User: The target is an ASCH domain-containing protein from Actinomycetota, and the binder is a nanobody.

Target sequence: MENREPLAPLLLAFPGPVRDRLVAAVLEGRKVATTGLLAEYEAEREELPPVGERSALIDSAGREVAVVELTGVRVLPLGAADLQLALDEGEGHTSVAQWRADHERFWHGEEMREALGDPEFTVHDGTLLVVERFRVVERL

Starting nanobody: EVQLVESGGGLVQTGDSLRLSCAASGSLSAFSEMAWFRQAPGKQRELVARVDFERNTDYADFAKVRFTISRDTAKQTVYLQMSSLRPEDTAVYYCAVLHRHKAYWGQGTQVTVSS

Modelled complex:
């Protein structure tokens, strides 16, 4: 009888050109995955998101433009990342090497090392990733 | 658990400067973005400036020349230096953090610029 709660917003960046690019990639089906480090979840004491969770994708005008559903959450070693994952992240990478180099730049940065409490943090082929996969289930 | 506390607002005159500060508590993702928004009475909340984890910045057109955003990673703090304030800058200024695709907001700090 009561109105349903709105879907939680999915904000891919603060409003602006980065958000516009990422929103377009999701709507066009080019971005269907995102990758983080398992160590980040552990440091934050945060649980992995549940498969089936839905969110409202928000554009830079603040409008809900799509419903996005989490379709998979996998933990895998960095050395197992393959070309399909690199393509599915929708960032324009065309090789695993390119994808890995860009991610290592972020993972070895000051913010990650501060967040993990490890000033010499580095990744290696055994480092565990969290790969989240999702799809647009409804255009709004 | 992310909580944000803004400070530094107040009543000033046209042409004055103010520095706003916002400290975040709780564990933030290394890829978090920090930002300032503002909301004048009867208007929608609007982005003033953002800064990402690599310290790239982006500003609204009205802020590009007069305002500067910066962050201190170790303190989990974002700053907004506002110069040459005008009466149209009067608003509640909100700190925001984007952590794992969700925005967390402070309660806001009032900035009032008299003519």
């Amino acid at each position: 009888m009561e109105n349903r709660e709105p879907l939680a917003p999915l904000l891919l960046a603060f409003p602006g050109p980065v958000r516009d690019r990422l929103v377009a990639a999701v709507l066009e089906g080019r971005k269907v995955a995102t990758t983080g480090l398992l160590a980040e979840y552990e440091a934050e004491r945060e649980e992995l998101p549940p498969v089936g969770e839905r969110s409202a994708l928000i554009d830079s005008a603040g409008r809900e433009v799509a419903v996005v559903e989490l379709t998979g959450v996998r933990v895998l070693p960095l050395g197992a990342a393959d070309l399909q994952l690199a393509l599915d992240e929708g960032e324009g990478h065309t090789s695993v090497a390119q994808w890995r180099a860009d991610h290592e730049r972020f993972w070895h940065g000051e913010e990650m090392r501060e967040a993990l409490g490890d000033p010499e943090f580095t990744v290696h082929d055994g480092t565990l990733l969290v790969v989240e996969r999702f799809r647009v289930v409804e255009r709004l | 658990e992310v909580q944000l506390v803004e400070s530094g607002g107040g009543l000033v005159q046209t042409g004055d400067s103010l520095r706003l500060s916002c400290a975040a508590s709780g564990s933030l993702s290394a890829f978090s973005e920090m930002a300032w928004f503002r909301q004048a009475p009867g208007k929608q909340r609007e982005l003033v400036a953002r800064v990402d984890f690599e310290r790239n910045t982006d500003y609204a057109d009205f802020a590009k020349v007069r305002f500067t955003i910066s962050r201190d990673t170790a303190k989990q703090t974002v700053y907004l230096q506002m110069s040459s304030l005008r009466p149209e800058d009067t608003a509640v200024y909100y700190c925001a953090v984007l952590h794992r695709h969700k925005a967390y907001w402070g309660q806001g700090t009032q900035v009032t610029v008299s003519s």

What is the site like?

Expert: It combines a mostly hydrophobic target loop, P9 to P15, with an acidic patch at E40, E44 and E46 and a helical stretch bearing R105, F106 and more glutamates. Numbering is sequential along each chain, not an antibody scheme. Every structure and binding effect here is computed, and none is measured.

User: With the starting nanobody as the baseline, what does A103T do?

Expert: This mutant is a far poorer predicted binder. In CDR3, A103 only grazes the target's L11, yet threonine leaves no reliably modelled complex. Its branched side chain may need more room, though so faint a contact explains little.

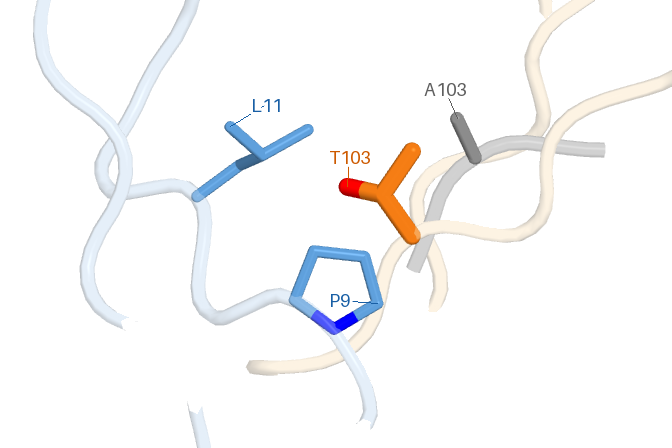
A103T near target P9 and L11, with the old side chain gray, the new one orange and target residues blue. These views use one predicted model apiece and draw its polar contacts as dashes; the description keeps to bonds found in a majority of the models.

User: What about S27Y+H101W?

Expert: It scores far below the baseline. In CDR1, position 27 goes from touching target E44 to hydrogen bonding with it. CDR3's H101 lies along target L10, L11 and L12, with a backbone-to-backbone hydrogen bond to L11. In the shifted pose, W101 instead meets another target patch, including V68, L70 and F134, and hydrogen bonds to E132. Losing the loop pairing may be costly, but neither replacement is isolated.

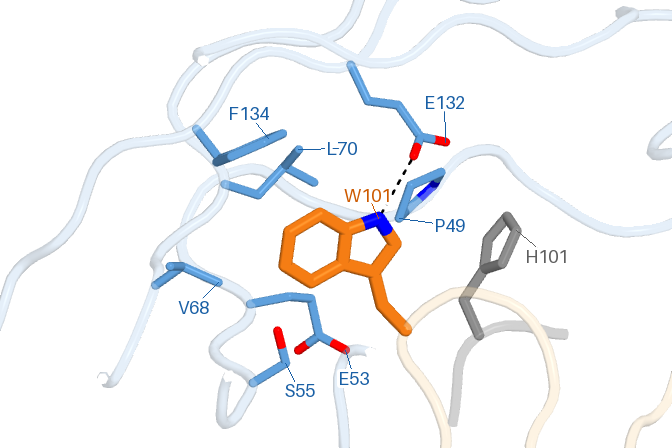
H101W, with the old binder overlaid on the new pose, near target V68, L70, E132 and F134.

User: And E54L+R100Y?

Expert: Predicted binding is much weaker, with no dependable pose. CDR2's E54 ordinarily forms a salt bridge with target R105, while CDR3's R100 pairs with target E40, E44 and E46. Both replacements remove a complementary charge, so either could be responsible.

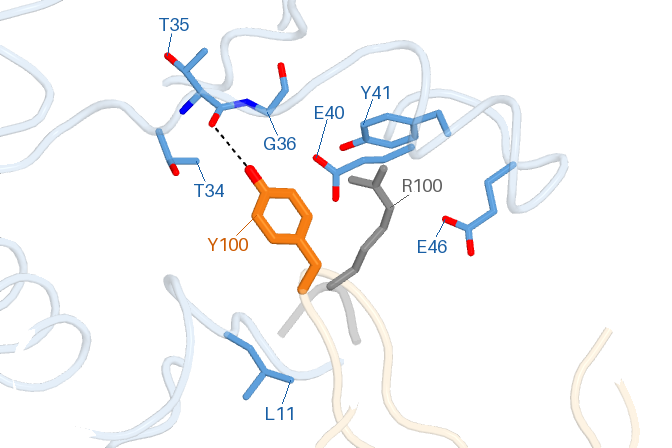
R100Y amid target residues including E40, Y41 and E46.

User: How does L28R+E33L fare?

Expert: Predicted affinity is far lower, and the binder's placement becomes uncertain. Within CDR1, L28 only brushes target E44 and A115, whereas E33 rests against target A13 and F14 and hydrogen bonds to the F14 backbone. A leucine side chain cannot make that bond, although R28 may also contribute.

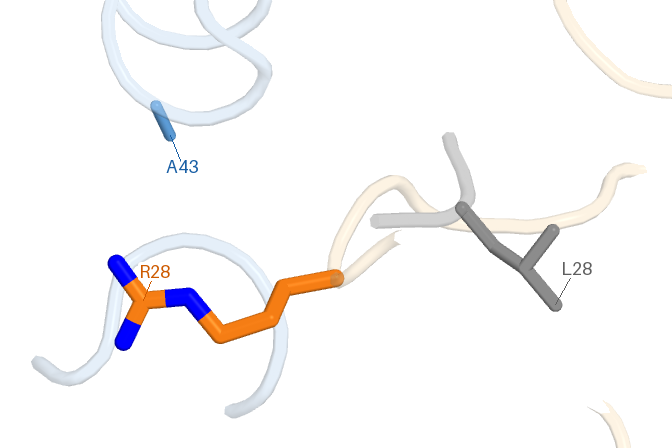
L28R, overlaid on the baseline pose, near target A43.

User: What happens with A96F+R100K?

Expert: This CDR3 mutant scores far below the baseline and has no clear binding mode. A96 sits against target F14, where phenylalanine may be too bulky. Lysine keeps R100's charge but may not span the target's three glutamates as arginine's broad tip does. The two effects cannot be separated.

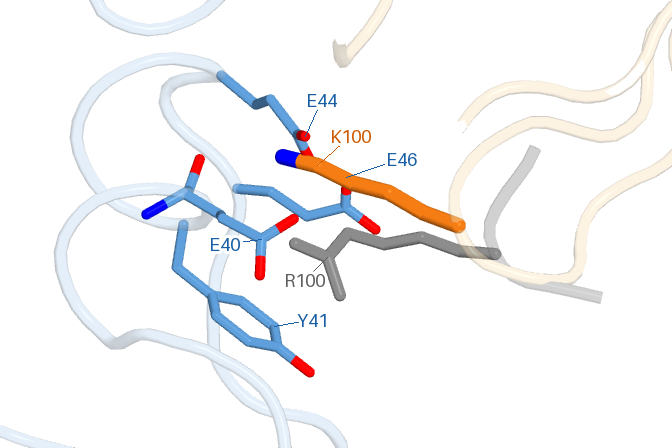
R100K, overlaid on the baseline pose, with target E40, Y41, E44 and E46.

User: And L98G alone?

Expert: It is a much poorer predicted binder, without a trustworthy pose. CDR3's L98 nestles against target L11, A13 and F14. Glycine removes that side chain, probably leaving a gap in the hydrophobic contact.

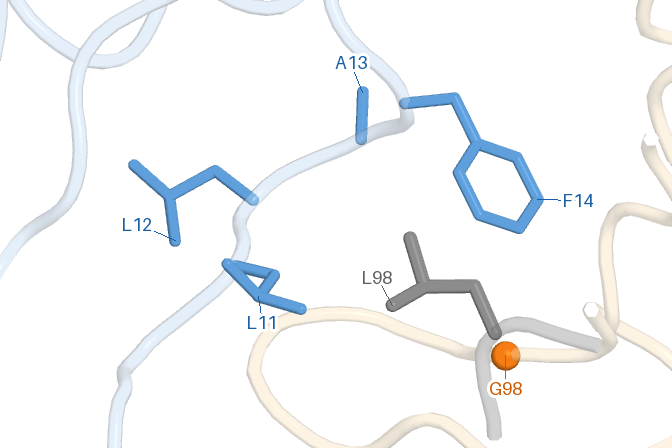
L98G, overlaid on the baseline pose, beside target L11 to F14.

User: What about L98Y?

Expert: Predicted binding is weaker. The nanobody adopts a different pose, with Y98 against target P9 instead of L11, A13 and F14. The larger, more polar ring seems not to fit leucine's place.

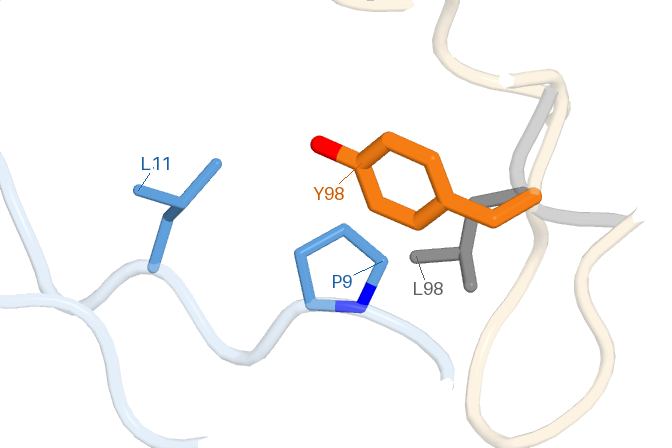
L98Y, with the old binder overlaid on the new pose, near target P9 and L11.

User: What does L28K+S29L do?

Expert: Predicted affinity is higher, and this mutant becomes the baseline. K28, like the leucine before it, only skims target E44 and A115. L29 brushes E44, losing serine's backbone hydrogen bond to it. Nearby, binder F31 gains contacts with target E44, A115 and L116, while binder S27 leaves target E44 and binder A30 leaves target E111 and M112. The benefit may come from CDR1 resettling, but neither replacement can be credited alone.

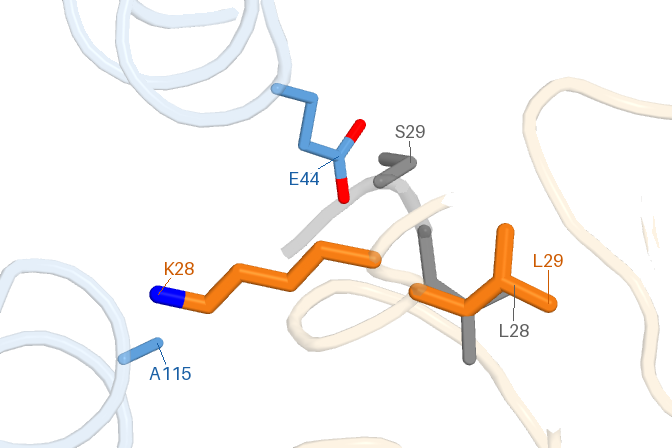
L28K+S29L, with the old binder overlaid on the new pose, near target E44 and A115.

User: On that baseline, how does E33F+R100F do?

Expert: It scores far lower, and no convincing complex emerges. In the baseline, E33 touches target F14, while R100 leans on target Y41 and forms salt bridges with E44 and E46. Phenylalanine cannot supply those bridges, and a ring at 33 may crowd the target loop.

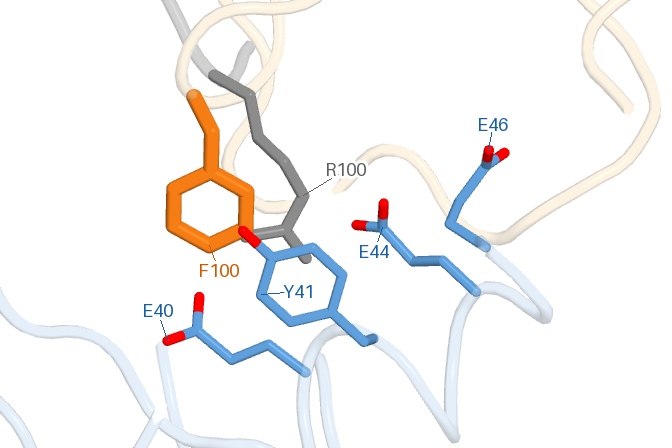
R100F with target E40, Y41, E44 and E46.

User: And A103F?

Expert: Predicted binding is far weaker, with the pose unresolved. Alanine makes only glancing contact with target L11. As with threonine, the extra bulk may disturb CDR3 or its approach to the target.

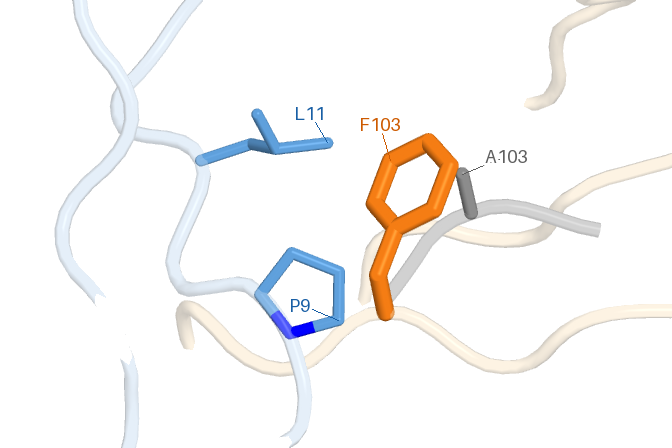
A103F near target P9 and L11.

User: What about L98I?

Expert: Predicted affinity is much lower, and the model cannot place the binder reliably. Isoleucine matches leucine's size but branches closer to the backbone. The fit against target L11, A13 and F14 therefore seems to depend on shape as well as hydrophobicity.

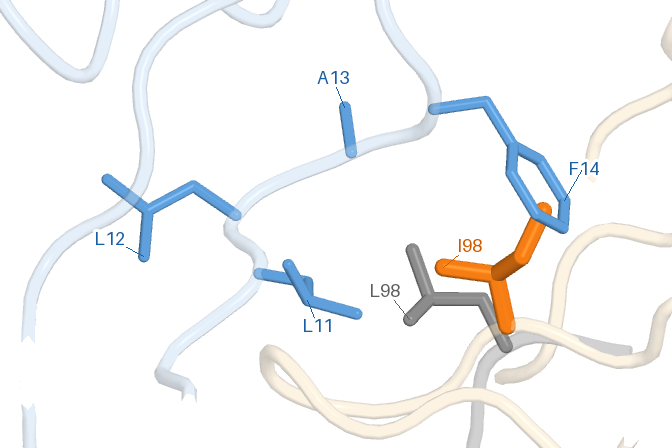
L98I, overlaid on the baseline pose, beside target L11 to F14.

User: How does A35V+A96Y compare?

Expert: It is a far poorer predicted binder, lacking a settled pose. CDR1's A35 and CDR3's A96 both touch target F14. Enlarging them together plausibly fills the space that its ring occupies.

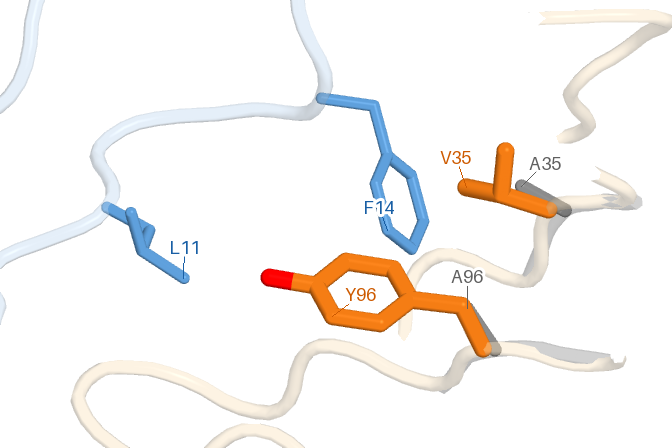
A35V+A96Y, overlaid on the baseline pose, with target L11 and F14.

User: And E33Y by itself?

Expert: The mutant scores far below the baseline. E33 lies against target F14, and tyrosine yields no dependable arrangement. This isolates position 33 and suggests that a bulky, uncharged side chain suits it poorly, consistent with the mutants carrying leucine or phenylalanine there.

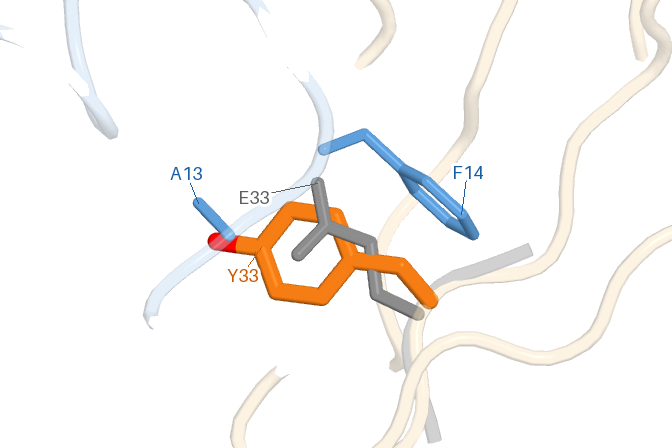
E33Y, overlaid on the baseline pose, beside target A13 and F14.

User: What does A103I do?

Expert: Predicted binding is much weaker, and the docking is uncertain. Alanine's light touch on target L11 hardly accounts for this, but polar, aromatic and aliphatic replacements all fare badly, which points to a size limit.

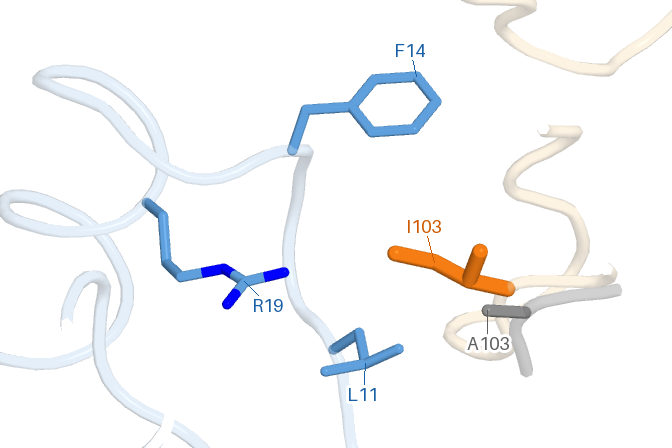
A103I near target L11, F14 and R19.

User: What about F53W?

Expert: It is a better predicted binder and becomes the baseline. In CDR2, F53 contacts target F106, E111, M112 and A115, whereas W53 lies against R105 and F106. Its broader ring may suit that arginine and aromatic pair. CDR1 also adjusts: K28 gains a salt bridge to target E114, L29 meets target E44, and A30 regains target E111, while F31 loses target E40, E44 and M112. Some of the gain may therefore be indirect.

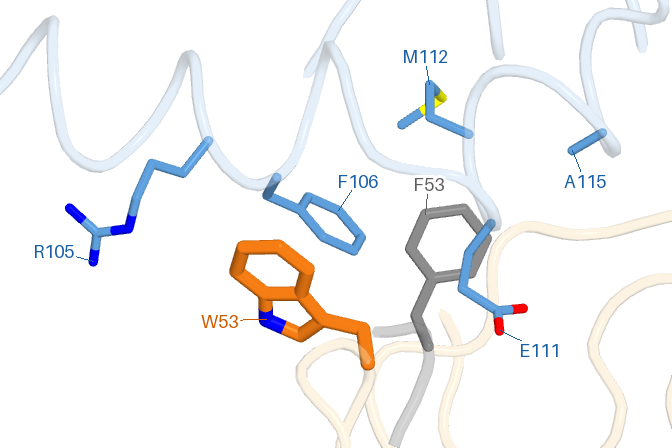
F53W with target R105, F106, E111, M112 and A115.

User: And K28R+L98N?

Expert: Predicted affinity is far lower, with no well-defined complex. Arginine could in principle keep K28's salt bridge to target E114, but asparagine puts a polar group where L98 meets target L11, A13 and F14. The other replacements at 98 make L98N the likelier cause, though it is not isolated.

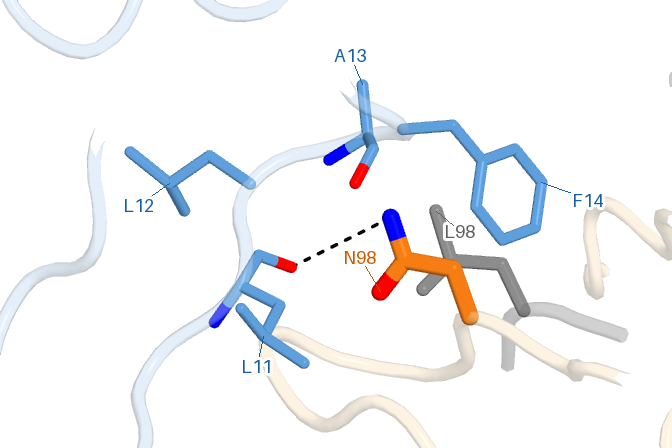
L98N beside target L11 to F14.

User: Which design comes out best overall?

Expert: The nanobody carrying L28K+S29L+F53W, which scores far above the start and has a confidently predicted interface.

Final sequence: EVQLVESGGGLVQTGDSLRLSCAASGSKLAFSEMAWFRQAPGKQRELVARVDWERNTDYADFAKVRFTISRDTAKQTVYLQMSSLRPEDTAVYYCAVLHRHKAYWGQGTQVTVSS

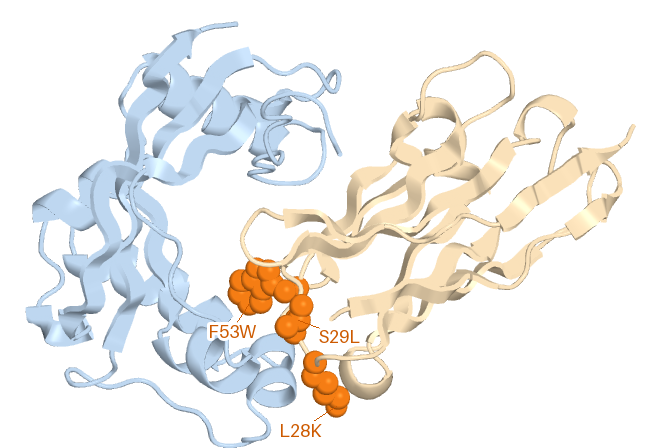
The final complex, with the target pale blue, the binder pale orange and the side chains of L28K+S29L+F53W as orange spheres.

User: What does this target want from a binder?

Expert: The predictions favor a close fit around target F14, supplied by the binder's small A35 and A96, aromatic framework residue F37, and specifically leucine at 98. Binder E33 and H101 add hydrogen bonds to that loop's backbone. At binder position 53, they prefer tryptophan to phenylalanine, against target R105 and F106, and in CDR1 they favor K28 together with L29.

Complementary charges complete the modelled interface. Binder R100 pairs with target E44 and E46, binder K28 with target E114, binder R55 with target E110 and E111, binder R71 with target E111, and binder E54 with target R105.

The predictions argue against enlarging A103, reshaping L98 or putting tyrosine at 33. They also discourage bulk at 35 and 96 and replacing E54, R100 or H101, although that evidence comes only from paired replacements.